The target is acylphosphatase from a Gammaproteobacteria bacterium.

Target sequence: MAAIRVQVYGTVQGVGFRYHTRNQAVALHLAGWVKNMHDGSVTVQAQGDAQHLAQLLEWLHQGPPHCRVARVESDWVAAEKDLTGFATY

Starting minibinder sequence: SNEEEEKFERILEKLLEVVKKIPDKSLRTRAERVLKAIQQKADKFGEDVKKELSDLFALFKAMIKSGASAKSIEYMIEELEEILKEQ

Predicted complex (target, then binder):
Amino acid sequence: MAAIRVQVYGTVQGVGFRYHTRNQAVALHLAGWVKNMHDGSVTVQAQGDAQHLAQLLEWLHQGPPHCRVARVESDWVAAEKDLTGFATY
Amino acid sequence: SNEEEEKFERILEKLLEVVKKIPDKSLRTRAERVLKAIQQKADKFGEDVKKELSDLFALFKAMIKSGASAKSIEYMIEELEEILKEQ
Repeated sequence: MAAIRVQVYGTVQGVGFRYHTRNQAVALHLAGWVKNMHDGSVTVQAQGDAQHLAQLLEWLHQGPPHCRVARVESDWVAAEKDLTGFATY
Repeated sequence: SNEEEEKFERILEKLLEVVKKIPDKSLRTRAERVLKAIQQKADKFGEDVKKELSDLFALFKAMIKSGASAKSIEYMIEELEEILKEQ
């Protein structure tokens, strides 16, 4: 099991980005969360199979319609014990 | 299978190109070395190992393209080195 943390910059708050990100993560069987940050960015943390993490990360570069993703940064992180489901904050 | 072998070779070749974008020279050299070693030993890997490597290659590629930190890159190199060592 791998885990990543992703910072997404652009026009990504107040435009349905977190809703669509959660739906993508659930469809990929990933656990984690997505959260709006005070600087206007969105943080996504996801854990699960490496192939599915790669697919989520590639999708995040595009984002859903009406969102504009300008930049994506990612890091490998420690998996959170007992994390299930995918939350929005 | 022949489909899994083609996928492995394709993603490995793509990752070899992407690791040239790693900013840190030492990590870039280390990444190139482990990937070339994997490439040279590919015929000795079982299909399960090739599938695991292909999935890790895809993640590694995506993270380098999204500006992963040097620590994250080093962690991913170490994971590949460990898999290679087990073969």

Every structure and binding outcome here comes from computation rather than experiment.

## Round 1: M63Q+A68R

Does M63Q+A68R improve binding over the reference, the best design so far, which for now is the starting binder? No, predicted binding declines. The binder trades a hydrophobic methionine in helix 3 for a polar glutamine, and a small loop alanine for a long, charged arginine. Neither version settles convincingly on the target, so contacts cannot explain the decline.

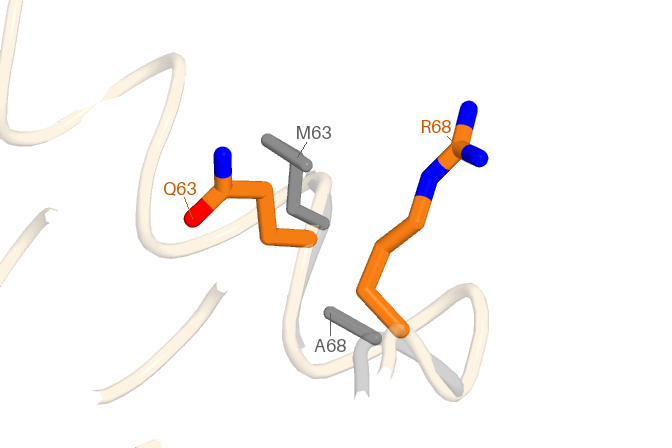
M63Q+A68R, with the old binder laid onto the new pose, old side chains gray and new ones orange; target residues, blue in close-ups, are too distant to appear. The close-ups each come from a single predicted structure, whose polar contacts are dashed; a bond that most other predictions lack is treated as absent in the text.

## Round 2: K51F+L59Y

Were the binder to carry K51F+L59Y, how would it fare? Worse than the reference, by prediction. Both mutations put aromatic rings on helix 3, but the binder's placement is uncertain with or without them, leaving the cause unclear. The starting design remains the reference.

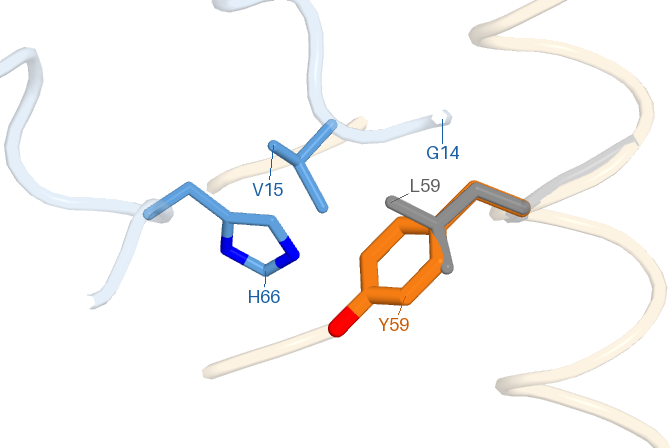
L59Y, with the old binder laid onto the new pose, near target G14, V15 and H66.

## Round 3: A62V

Would A62V help or hurt the interaction? It is predicted to help. The binder now takes up a well-defined position, with V62 in helix 3 resting against L57 and E58 of a target helix. Valine's two extra methyl groups probably fill space that alanine leaves empty beside the leucine and the hydrocarbon stem of the glutamate. This variant becomes the reference.

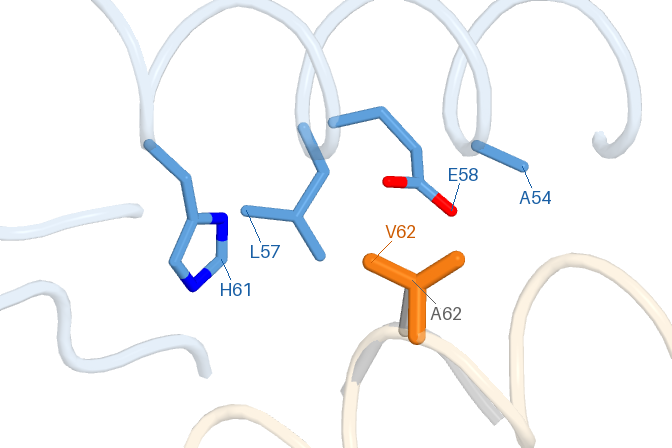
A62V beside target A54, L57, E58 and H61.

## Round 4: L59P+A68N

Is L59P+A68N something you would regret ordering? Probably, since predicted binding gets far worse. In the reference, binder L59 in helix 3 nestles among target I4, A50, L53, A54 and W76, while the binder's loop residue A68 just grazes target S74. The variant has no reliable placement. Proline lacks the backbone NH that a helix needs and covers less hydrophobic surface, making it the likelier culprit, although the mutations are not tested separately.

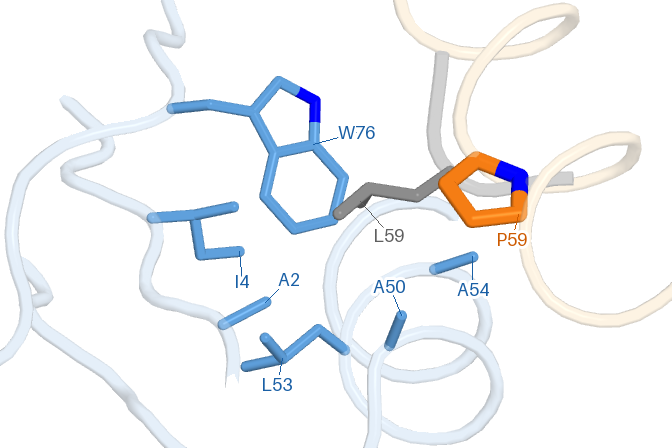
L59P among target I4, A50, L53, A54 and W76.

## Round 5: D55E+Y75N

What does D55E+Y75N do to affinity? It lowers the computed affinity sharply. Beforehand, binder D55 in helix 3 lies against target Q51, and binder Y75 in helix 4 against target W76. Afterward, no convincing complex emerges. The longer acid may fit poorly, or asparagine, which is ill suited to helices, may unsettle helix 4. Neither mutation is kept.

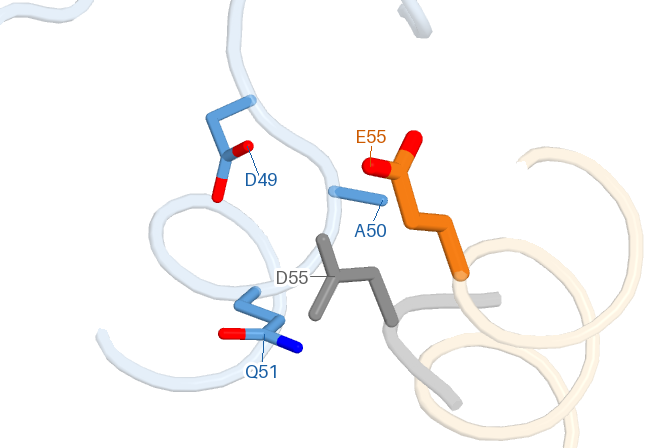
D55E near target D49, A50 and Q51.

## Round 6: K71A+Y75E

Which word suits binding with K71A+Y75E, stronger or weaker? Neither, as the predictions are about equal. Both sites are in binder helix 4. Position 71 has no lasting hold on the target in either form, and E75 only brushes target W76, where the tyrosine makes fuller contact. This suggests that the tyrosine ring is dispensable. The reference stays as it is.

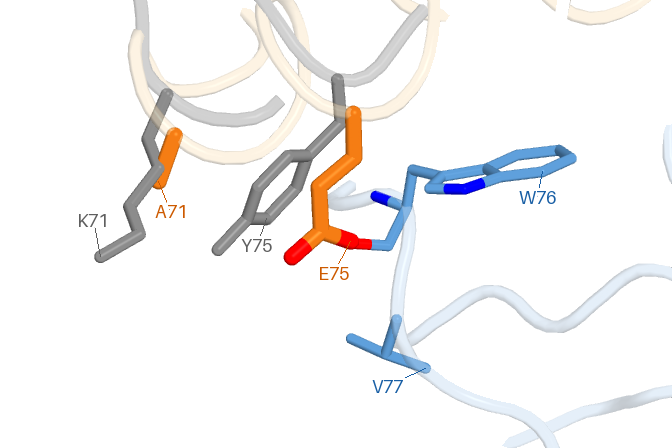
K71A+Y75E with target W76 and V77.

## Round 7: V62N

Compared with the reference, does V62N improve binding? No, predicted binding falls steeply. Binder V62 sits against target L57 and E58, whereas the N62 variant cannot be placed with confidence. Asparagine is close to valine in size, so polarity is a likely problem: burying an amide beside leucine strips away its water without replacing the hydrogen bonds. Valine stays.

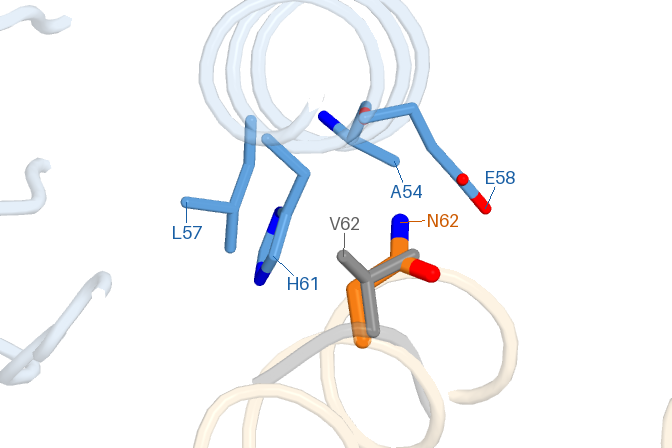
V62N, laid onto the earlier design's pose, with target A54, L57, E58 and H61.

## Round 8: G67H+E79Q

How would a binder carrying G67H+E79Q fare against the reference? Far better, according to the prediction. In the binder's loop, G67 makes no consistent contact, but H67 leans on target R71 and hydrogen-bonds to it. An uncharged histidine suits arginine, offering both a flat ring and a hydrogen-bond acceptor. Binder position 79, in helix 4, has no regular target partner before or after.

Elsewhere, binder K51 gains a hydrogen bond to target Q51, and binder V62 reaches target A54. Binder S66 gives up a hydrogen bond to target S74 and settles against target L57. The contacts point toward histidine as the source of the gain, though a contribution from E79Q cannot be excluded. Both mutations enter the reference.

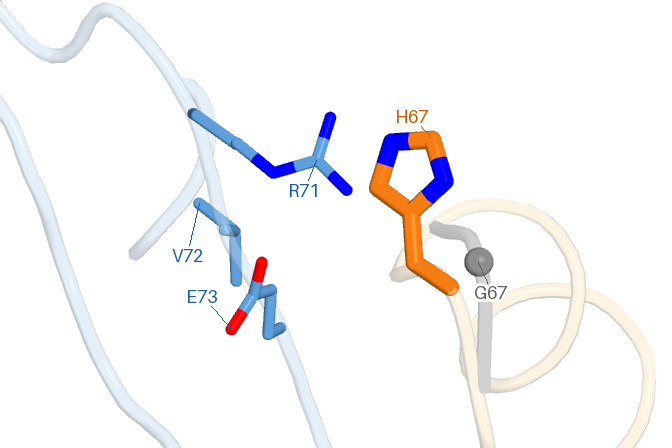
G67H beside target R71, V72 and E73.

## Round 9: V62T

Would V62T help or hurt? The computed answer is that it hurts. Binder V62 touches target A54, L57 and E58. Threonine keeps the last two and adds a hydrogen bond to E58, but loses A54. It has valine's branched shape with a hydroxyl in place of one methyl, so the new bond apparently fails to repay the lost hydrophobic contact.

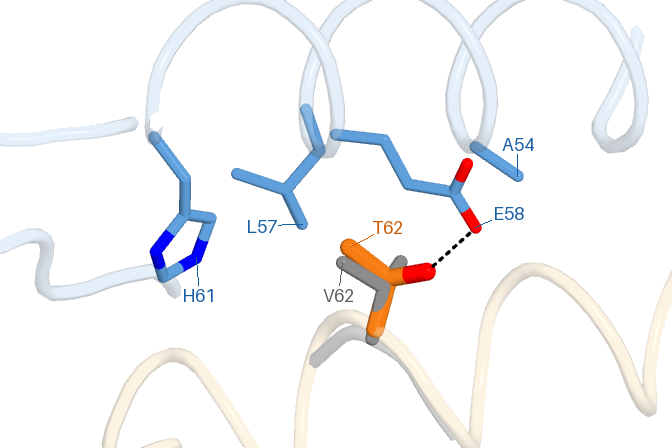
V62T with target A54, L57, E58 and H61.

## Round 10: K65E

Would ordering K65E be a cause for regret? Not really, because predicted binding is essentially unchanged. This helix 3 position only skims target H61 with either charge, which may be why the reversal is tolerated. The hydrogen bond from binder K51 to target Q51 disappears at no evident cost. The reference keeps K65.

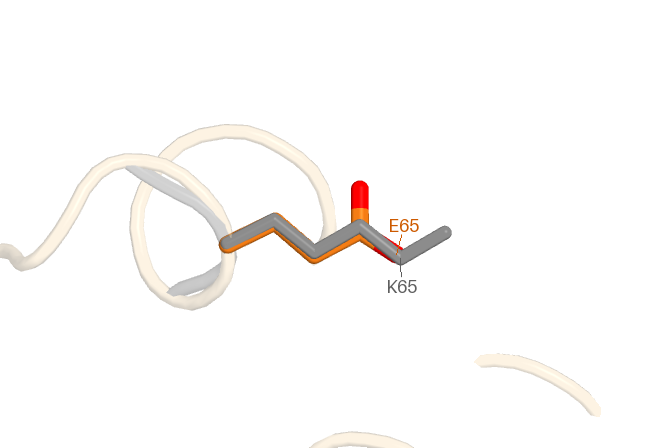
K65E, with no target residue close enough to be drawn.

## Round 11: L59E+S72R

What happens to affinity with L59E+S72R? It is predicted to drop a long way. Binder L59 fits against target A50, L53, A54 and W76. Binder S72, in helix 4, sits against target D75 and hydrogen-bonds to both that residue and the backbone of target W76. With the mutations, the binder loses its defined position. Glutamate would bring charge into a hydrophobic patch, and arginine may be too bulky for serine's place despite the neighboring acid. Either could account for the loss.

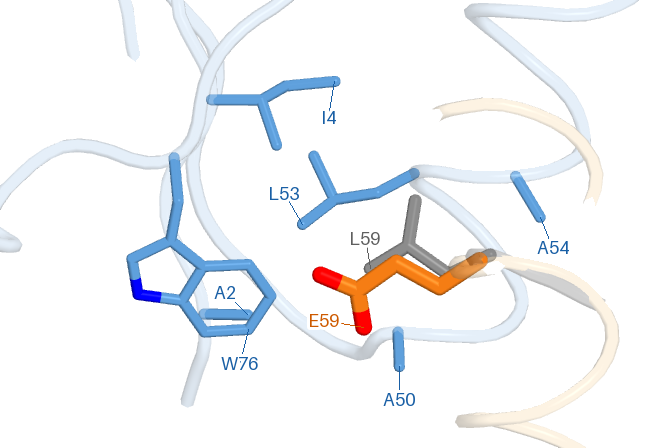
L59E, laid onto the earlier design's pose, among target I4, A50, L53, A54 and W76.

## Round 12: A68G+M76F

Is binding stronger or weaker with A68G+M76F? Much weaker, as modelled. The direct contacts look alike: binder position 68 still grazes target S74 and D75, and binder position 76, in helix 4, still meets target W76.

The surroundings shift, however. Binder D55 comes near the like-charged target D49, binder L59 exchanges target A50 for I4, and binder M63 loses target I4. A hydrogen bond forms between binder S66 and target S74, while the one between binder K51 and target Q51 breaks. A rigid ring or a looser loop may be nudging the binder out of its fit.

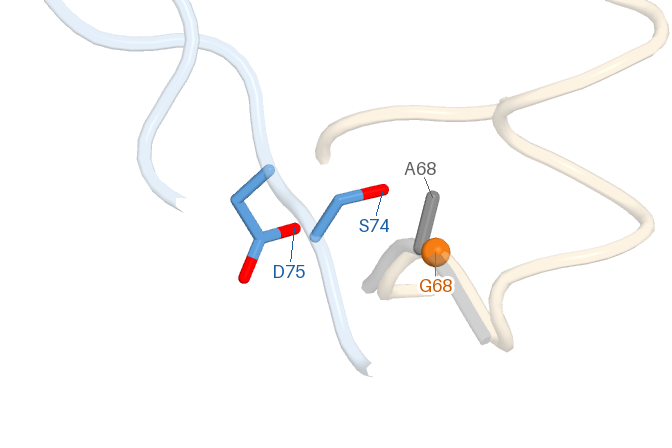
A68G near target S74 and D75.

## Round 13: V62E+A68D

Does the V62E+A68D version bind better than the reference? No, it is expected to bind far worse. Binder V62 ordinarily lies against target A54, L57 and E58, with binder A68 at the fringe of target S74 and D75. The variant has no dependable binding position. Each mutation puts an acid near a target acid, so repulsion is a plausible cause, along with the loss of valine's hydrophobic surface.

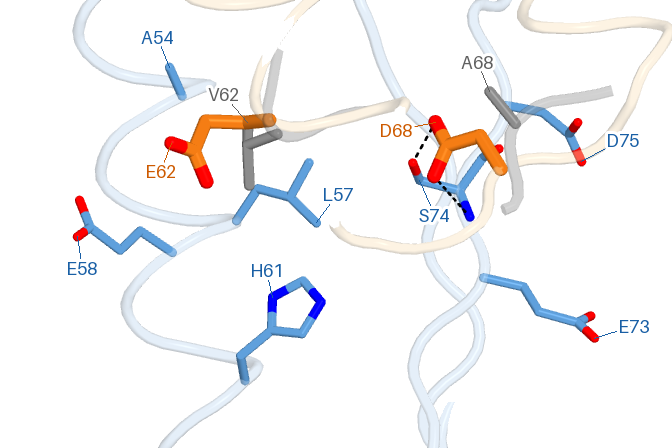
V62E+A68D with target A54, L57, E58, S74 and D75.

## Round 14: K61A+Y75E

If the binder carried K61A+Y75E, how would it compare? It is predicted to do better than the reference. Binder K61 in helix 3 forms a salt bridge with target E58, whereas alanine makes no sustained contact. Binder position 75 rests on target W76 as either tyrosine or glutamate. Binder S72 gains a backbone hydrogen bond to target W76, while binder K51 and M63 lose their respective contacts with target Q51 and S74.

These contacts do not clearly explain the gain. Exposed salt bridges often contribute little, and alanine favors a helix, but neither mutation can be credited alone. Both are carried into the new reference.

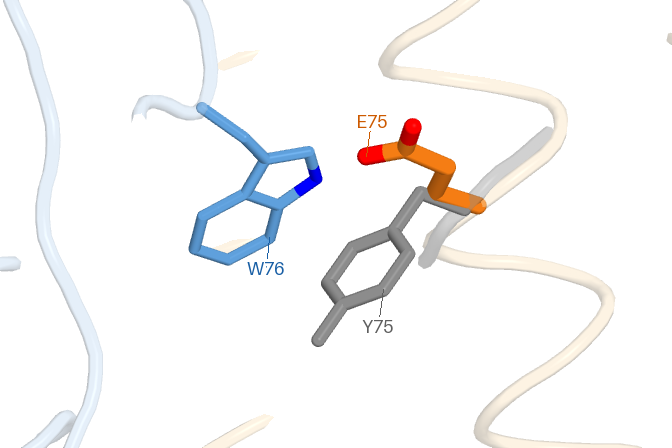
Y75E beside target W76.

## Round 15: K7E

Does K7E help the interaction or hurt it? Neither, really, in the prediction. Binder position 7 lies in helix 1 and has no persistent target contact with either side chain, so its charge probably matters little. The mutation is not adopted.

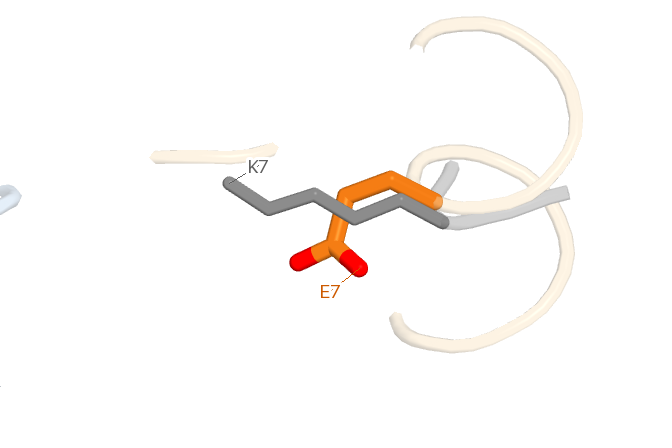
K7E, with no target residue near enough to show.

## Round 16: V19A+D55G

Would you be sorry to have ordered V19A+D55G? Not really, as computed binding stays about level. Binder position 19 in helix 1 does not engage the target in either form. Binder D55 lies against target Q51, while glycine only brushes target A50 and Q51, and binder M63 loses touch with target L57. The aspartate side chain seems inessential, but with no gain the reference is retained.

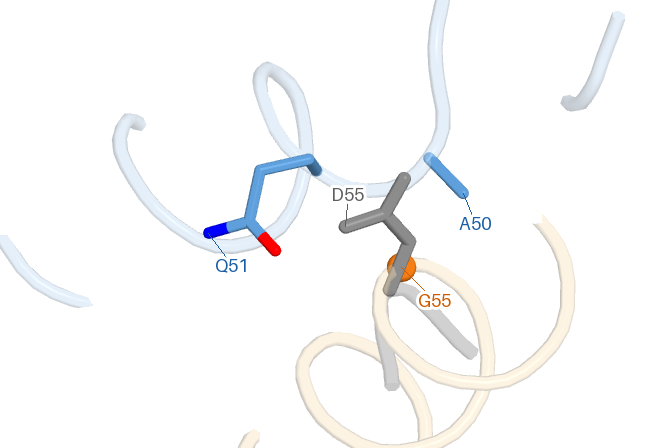
D55G near target A50 and Q51.

## Round 17: M63F

What does M63F do to the binder's affinity? It greatly lowers the predicted affinity. Both side chains reach from helix 3 to target I4, L57, D75 and W76. With phenylalanine, though, binder F60 and S72 no longer pack against target W76, while binder K65 gains a salt bridge to target E58 and contact with target H61. Flexible methionine probably adapts to a space where a rigid ring displaces its neighbors, so touching the same residues need not mean fitting equally well.

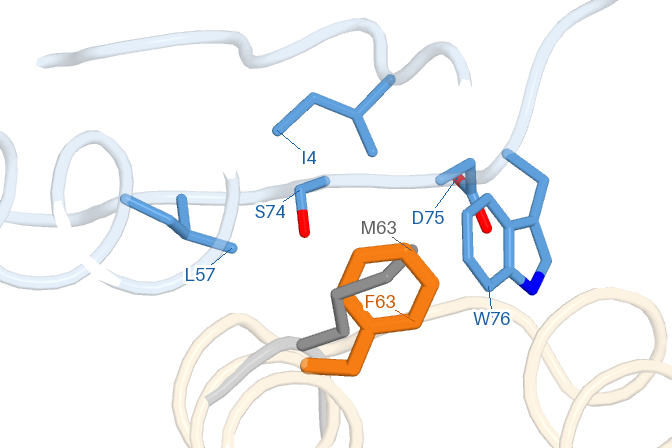
M63F among target I4, L57, S74, D75 and W76.

## Round 18: V49A

Stronger or weaker: which describes binding with V49A? Neither, since it is modelled as about equal. Although binder position 49 belongs to helix 3, neither valine nor alanine holds a contact with the target, which likely explains the tolerance. The reference keeps V49.

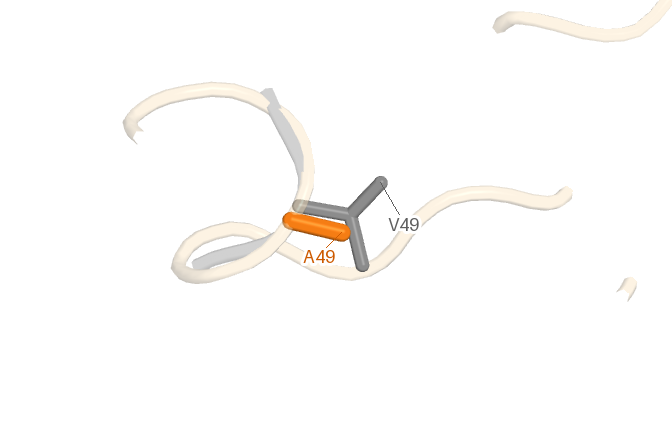
V49A, with no target residue within drawing distance.

## Round 19: D55Q+S69G

Set against the reference, does D55Q+S69G improve binding? No, predicted binding declines. Binder Q55 keeps the contact with target Q51 and adds a hydrogen bond to it. In the loop, binder S69 hydrogen-bonds to target D75 through both backbone and side chain, and glycine preserves only the backbone bond. Losing the hydroxyl and loosening the loop may outweigh the new bond, though glutamine could share the blame. Neither is kept.

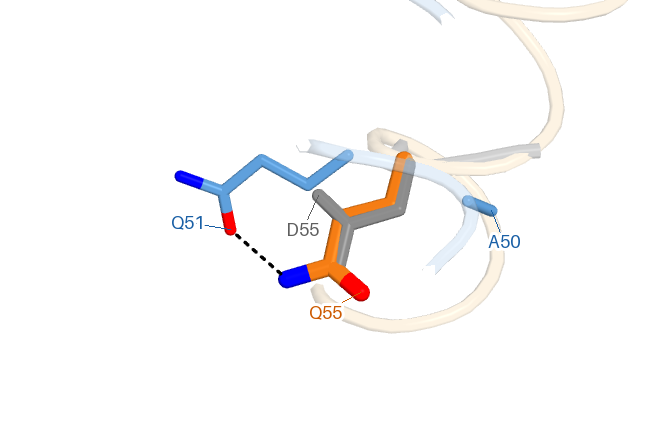
D55Q beside target A50 and Q51.

## What the target favors

The best design overall is the reference from round 14. It carries K61A+A62V+G67H+Y75E+E79Q and is predicted to bind far better than the start, with a confidently modelled interface.

Final sequence: SNEEEEKFERILEKLLEVVKKIPDKSLRTRAERVLKAIQQKADKFGEDVKKELSDLFALFAVMIKSHASAKSIEEMIEQLEEILKEQ

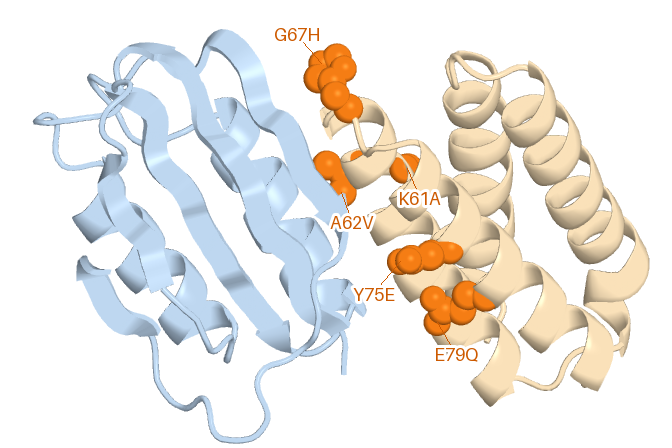
The final complex, with the target pale blue, the binder pale orange and side chains that differ from the start as orange spheres.

The predictions favor a closely fitted hydrophobic face on binder helix 3. Leucine at 59 covers target A50, L53, A54 and W76. Valine at 62 meets target A54, L57 and E58, and outperforms alanine, threonine and asparagine. Methionine at 63 fits among target I4, L57, D75 and W76 much better than phenylalanine. Binder F60, E75 and M76 further enclose target W76.

Along the target's strands, the favored binder residues are hydrogen bonders. Histidine at 67 pairs with target R71, serine at 66 bonds to target H61 and the backbone of target S74, and serines at 69 and 72 hold target D75. Elsewhere, binder K14 forms a salt bridge with target E58.

The predictions argue against polar side chains at binder position 62 and a rigid ring at 63. Less certainly, because the evidence comes from paired mutations, they also disfavor proline or charge at 59, glycine at 69, and bulky replacements at 72 or 76. An extra hydrogen bond seems a poor trade when it costs hydrophobic fit at the center of this interface.